A nanobody against a DUF5666 domain-containing protein

The site on this target, a DUF5666 domain-containing protein from a Chthoniobacterales bacterium, mixes greasy side chains with lysines and polar backbone, spread over strands and loops. A binder has to cover the nonpolar surface without leaving polar groups stripped of water and short of a partner. Every structure and binding effect described here is a computed prediction, not a measurement.

Target sequence: MKSFLRRRTLFFFAALLGTGIAFAAGEDKSVEFHGTVSALDLPANTITVRSREKDYVFQIDPQRCAIVKDGGVSSPGAPASGLGSAQIGDTVVGILVVEQAKPVVTHLYLTTKPETGVRVKEKPGFITSPYHPGGEAIDVRGYRRGSLLVDKANGRIFLVP

Starting nanobody: DVQLQESGGGSVQAGGSLTLSCTASGLSSSFNIMGWYRQAPGKERELIATILSNGLTRYKDSVQGRFIITRDNTGDNTKSTVTLQMNRLKPEDTAVYYCNTWDMTRAKQTWGQGTRVTVSS

Residues are numbered sequentially along each chain, without an antibody numbering scheme. In the starting model, the binder's CDR1 loop reaches target Lys54 and Tyr56, as well as the stretch from Val98 to Pro103. CDR2 and the framework also meet that stretch, while CDR3 lies against target Tyr56, Val57, Lys102 and Pro103.

Variant 1. The Asn100 to Tyr variant looks, in prediction, like a better binder than the starting design. In CDR3, the short asparagine only grazes target Ala101, whereas tyrosine packs against it and hydrogen-bonds to its backbone. Binder Ser29 also gains contact with target Tyr56, and binder Leu47 with Ala101, although binder Tyr37 loses its hydrogen bond to the backbone of target Gln100. A long ring with a polar tip probably suits a spot offering both a methyl group and open backbone. Tyr100 is carried forward.

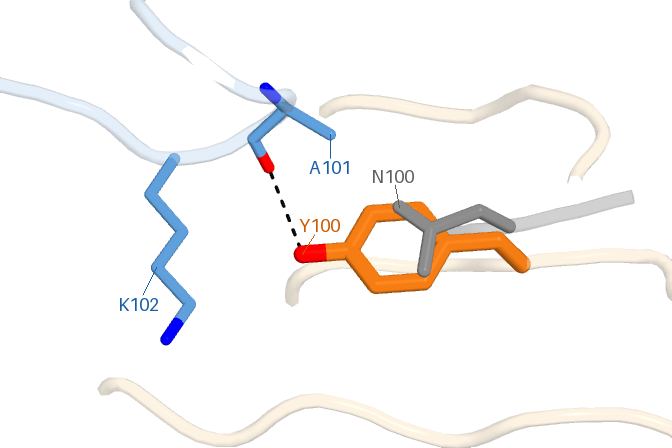
Binder Asn100 to Tyr beside target Ala101 and Lys102, with the old side chain gray, the new one orange and target residues blue. Each close-up shows one of several predicted models, with close polar atoms joined by dashes; some don't hold up in repeat predictions, and the text doesn't count them.

Variant 2. Ser30 to Ala with Arg106 to Asn is worth a look, because the pair is predicted to impair binding relative to the best design so far. Binder position 30, in CDR1, has no lasting target contact in either form, and position 106, in CDR3, only brushes target Val57. Binder Tyr37 even recovers its bond to the target Gln100 backbone. The contacts do not explain the decline, and neither substitution is kept.

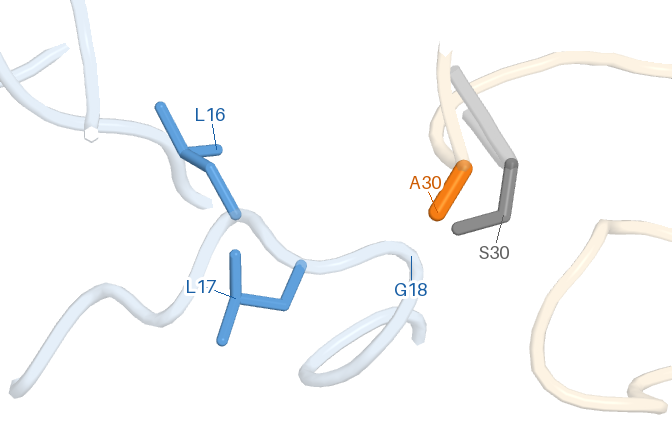
Binder Ser30 to Ala, shown with target Leu16, Leu17 and Gly18.

Variant 3. On the matter of Ser28 to Leu with Asn54 to Ile, predicted binding suffers badly. Beforehand, binder Ser28 in CDR1 makes a backbone hydrogen bond to target Lys54, and binder Asn54 in CDR2 rests on target Phe23. The variant cannot be placed reliably, so its contacts are unknown. Both substitutions put branched hydrocarbon where a small polar group was, which might crowd the interface or reshape a loop. Either could be responsible, and both are dropped.

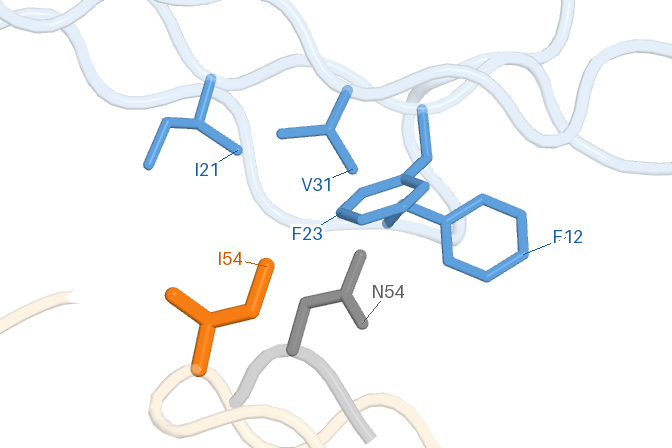
Binder Asn54 to Ile, shown with target Phe12, Ile21, Phe23 and Val31.

Variant 4. A quick pass on Ser30 to Gly with Phe31 to Leu suggests that the pair hurts predicted binding. Binder Phe31, in CDR1, packs among target Phe13, Leu17, Val31, Tyr56 and Phe58, while leucine only skims Val31 and Tyr56. Binder Gly30 comes lightly against target Lys54 and Tyr56, where serine had no stable contact. The binder shifts, losing its Ser28 bond to target Lys54 and its Ser29 packing on Tyr56. Leucine may be too small for this hydrophobic patch, but glycine may also loosen the loop. Neither is kept.

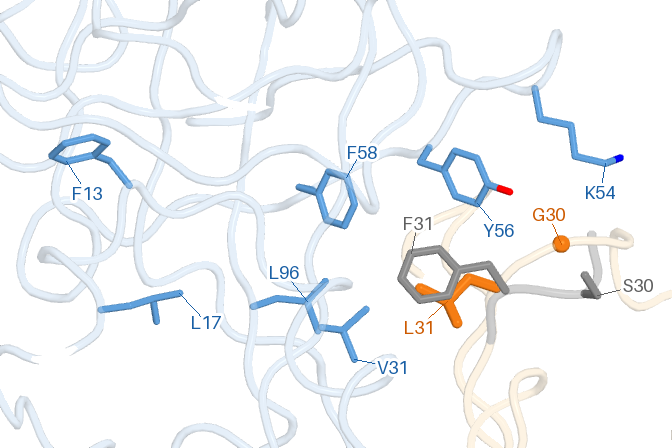
Binder Phe31 to Leu and Ser30 to Gly, shown with target residues including Val31, Lys54, Tyr56 and Phe58.

Variant 5. If Ser53 to Gly is engineered into this binder, the target is expected to find it a tighter partner. The CDR2 serine makes no consistent contact, while glycine lightly touches target Phe23, and binder Phe31 picks up target Phe33. These changes are modest, so the cause is uncertain. Glycine permits backbone angles that other residues resist, which may let the loop settle more comfortably. Gly53 joins Tyr100 in the best design so far.

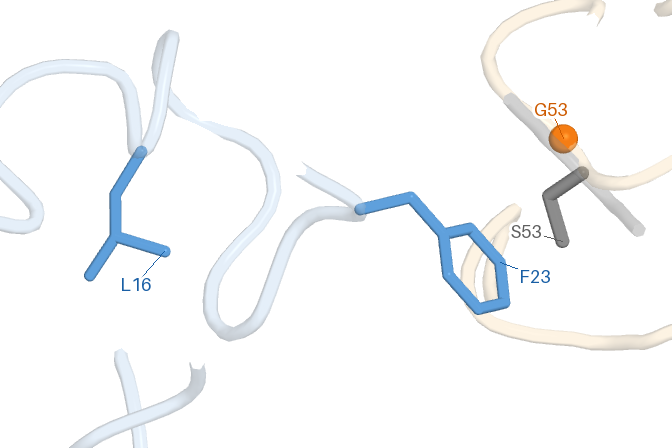
Binder Ser53 to Gly, shown with target Leu16 and Phe23.

Variant 6. The Trp102 to Phe variant is modelled as a worse binder than the best design so far. Either ring at this CDR3 position packs against target Lys102 and Pro103, though binder Phe31 loses touch with target Phe33. Aromatic faces suit a proline ring and the hydrocarbon stem of lysine, and the broader tryptophan plausibly covers them better. Trp102 stays.

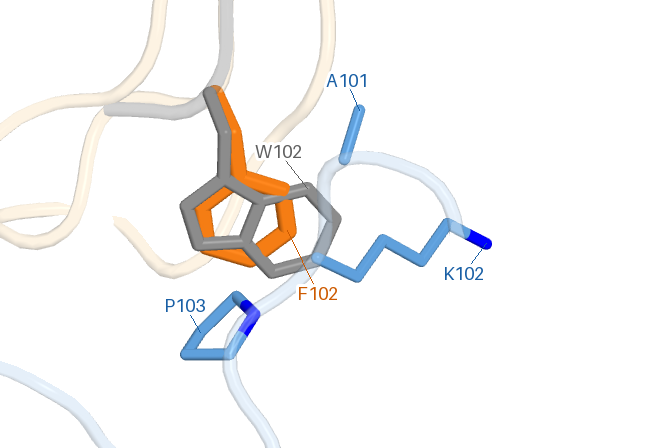
Binder Trp102 to Phe beside target Ala101, Lys102 and Pro103.

Variant 7. Ile33 to Val is worth a look, because it is predicted to impair binding severely. The CDR1 isoleucine fits against target Val98, Ala101 and Lys102. Valine still meets Val98 and Ala101 but no longer reaches Lys102, and the contact between binder Phe31 and target Phe33 again disappears. So large a penalty for a single carbon suggests a snug fit in which the shorter side chain leaves a gap. Ile33 is retained.

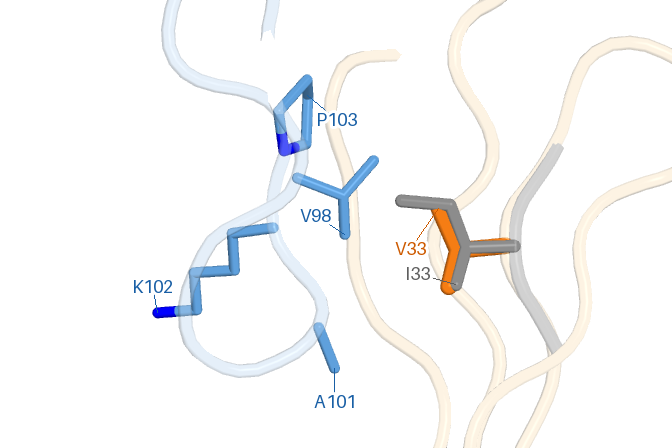
Binder Ile33 to Val beside target Val98, Ala101, Lys102 and Pro103.

Variant 8. As for Leu56 to Met with Arg58 to Gln, both in CDR2, computed binding improves. Leucine has no persistent contact at this stage, whereas methionine lies against target Lys29. Glutamine keeps the arginine's hydrogen bond to the backbone of target Val98 and adds packing on that residue. Flexible methionine may follow the lysine stem more easily, and a neutral amide may sit better beside valine than a charge does, but the credit cannot be divided. Binder Phe31 loses target Phe33 here too, so that contact is a poor guide to outcome. Both substitutions are carried forward.

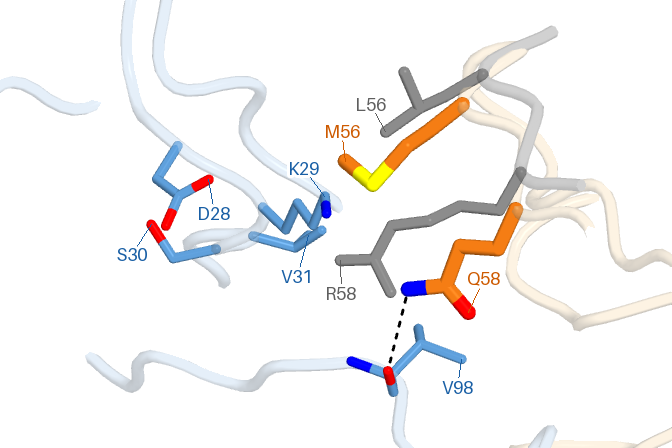
Binder Arg58 to Gln and Leu56 to Met, shown with target Asp28 through Val31 and Val98.

Variant 9. At a quick pass, Ser28 to Gly with Lys108 to Arg seems neutral for predicted binding. Binder position 28 keeps its hydrogen bond to target Lys54, as a backbone interaction can without a side chain. Neither lysine nor arginine at CDR3 position 108 engages the target steadily. Binder Phe31 loses contact with target Phe58 at no evident cost. The best design so far is unchanged.

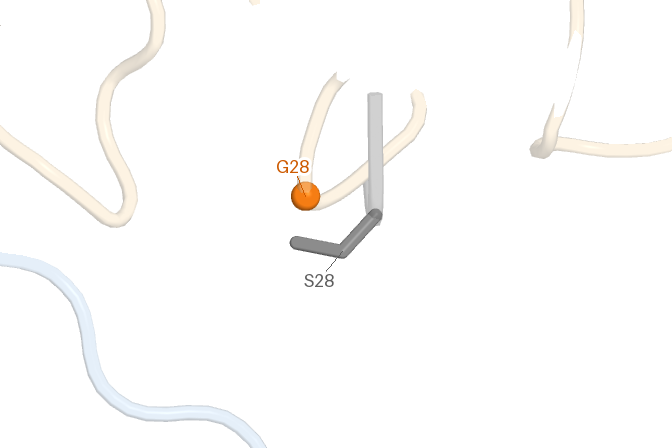
Binder Ser28 to Gly, with no target residue near enough to be drawn.

Variant 10. If Thr105 to Lys and Ala107 to Phe are built into this binder, the target is predicted to find it a far looser partner. In CDR3, Thr105 packs on target Tyr56 and Ala107 on target Val57, and the variant yields no trustworthy pose. Nearby, binder Met104 pairs backbone to backbone with Val57, which requires the chains to lie close. Larger side chains could prevent that approach, though the fault cannot be pinned on either one. Both are discarded.

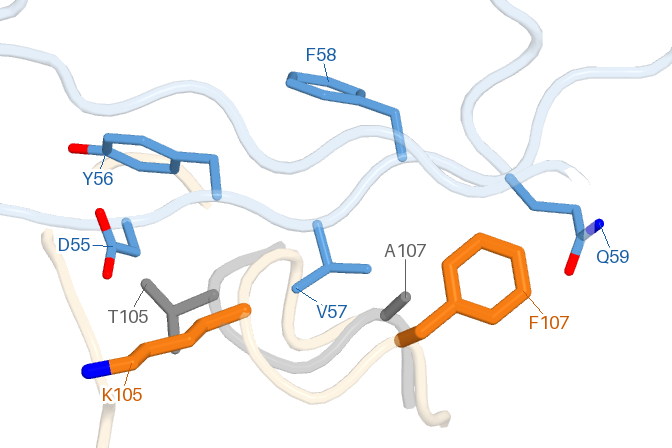
Binder Thr105 to Lys and Ala107 to Phe beside target Asp55 through Gln59.

Variant 11. The Met56 to Gln variant looks, by computation, like neither a better nor a worse binder than the best design so far. This CDR2 position trades packing on target Lys29 for a hydrogen bond to the backbone of target Ser30, and binder Phe31 regains target Phe33. The target loop apparently accommodates either a nonpolar or a polar side chain of this length. Met56 stays.

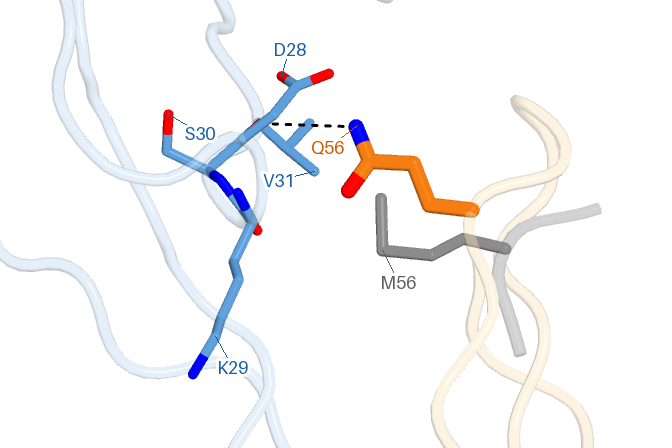
Binder Met56 to Gln beside target Asp28, Lys29, Ser30 and Val31.

Variant 12. Ser28 to Gly on its own is worth a look, because it does not move predicted binding. The backbone bond to target Lys54 survives, while binder Ser29 loses a hydrogen bond to target Tyr56 and binder Phe31 loses target Phe58. As variant 9 suggests, the serine side chain at position 28 appears dispensable. With nothing gained, the substitution is not adopted.

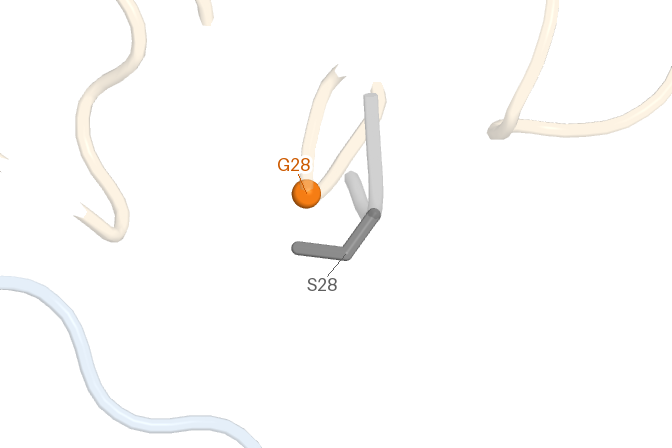
Binder Ser28 to Gly as a single substitution, with no target residue close enough to appear.

Variant 13. On the matter of Tyr100 to His, modelled binding suffers. Histidine in CDR3 still packs on target Ala101 but makes no hydrogen bond to its backbone. Binder Ser29 gives up its bond to target Tyr56 and packs on Lys54, and binder Tyr37 bonds again to the target Gln100 backbone. Like the original asparagine, histidine is probably too short to put a polar group where the tyrosine hydroxyl sits. Tyr100 is kept.

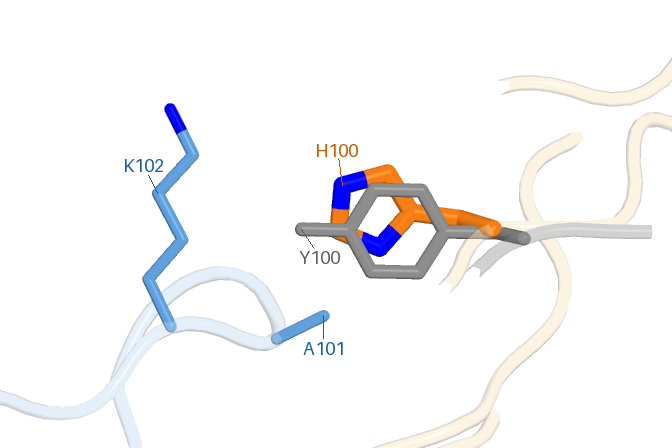
Binder Tyr100 to His beside target Ala101 and Lys102.

Variant 14. A quick pass on Arg106 to Lys finds it neutral for predicted binding. Both CDR3 side chains are long and positive, and both merely graze target Val57. Arginine itself therefore seems unnecessary, although variant 2 leaves open whether the charge matters. Arg106 stays.

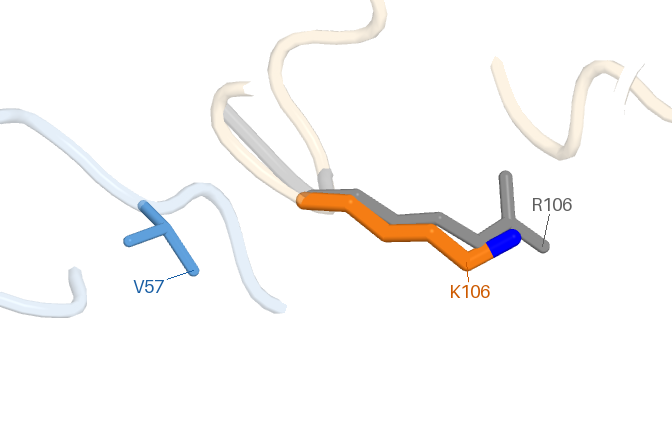
Binder Arg106 to Lys near target Val57.

Variant 15. If Phe31 to Ile and Ile33 to Arg are engineered into CDR1, the target is expected to find the binder a much looser partner. Binder Phe31 had been packing on target Ile21, Tyr56 and Phe58, and binder Ile33 on Val98, Ala101 and Lys102. No dependable pose emerges for the variant. Losing the ring could leave a hollow, and arginine would bring a long, charged group to a largely nonpolar spot beside a lysine. Either or both may be to blame, and neither is kept.

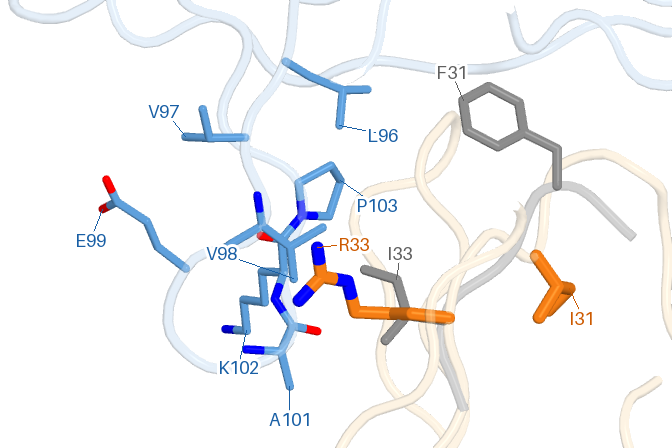
Binder Ile33 to Arg and Phe31 to Ile, laid onto the earlier design's pose, with target residues including Leu96, Val98, Ala101, Lys102 and Pro103.

The best design overall is variant 8, which carries Ser53 to Gly, Leu56 to Met, Arg58 to Gln and Asn100 to Tyr. It is predicted to bind far better than the starting nanobody, and its interface is modelled with confidence.

Final sequence: DVQLQESGGGSVQAGGSLTLSCTASGLSSSFNIMGWYRQAPGKERELIATILGNGMTQYKDSVQGRFIITRDNTGDNTKSTVTLQMNRLKPEDTAVYYCYTWDMTRAKQTWGQGTRVTVSS

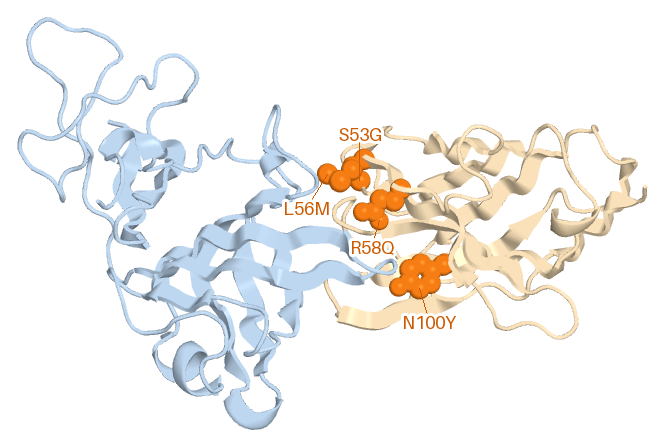
The final complex, with the target pale blue, the binder pale orange and the side chains that differ from the start as orange spheres.

The predictions favor a binder that closely covers the target from Val98 to Pro103. The clearest preferences are isoleucine at binder position 33, tryptophan at 102 against target Lys102 and Pro103, and tyrosine at 100, long enough to bond to the target Ala101 backbone. In CDR2 they favor glycine at 53 and the pairing of Gln58 with methionine or glutamine at 56. On the evidence of paired substitutions only, they also favor keeping binder Phe31 on the hydrophobic patch around target Tyr56, and compact residues at binder 105 and 107, near the backbone pairing of Met104 with target Val57.

Glycine at binder position 28, lysine at 106 and arginine at 108 appear tolerated. The predictions argue against shrinking the side chains at binder 33, 100 or 102. More tentatively, they discourage replacing binder Ser30, placing a charge at 33, or adding bulk at 105 and 107 or greasy branches at 28 and 54.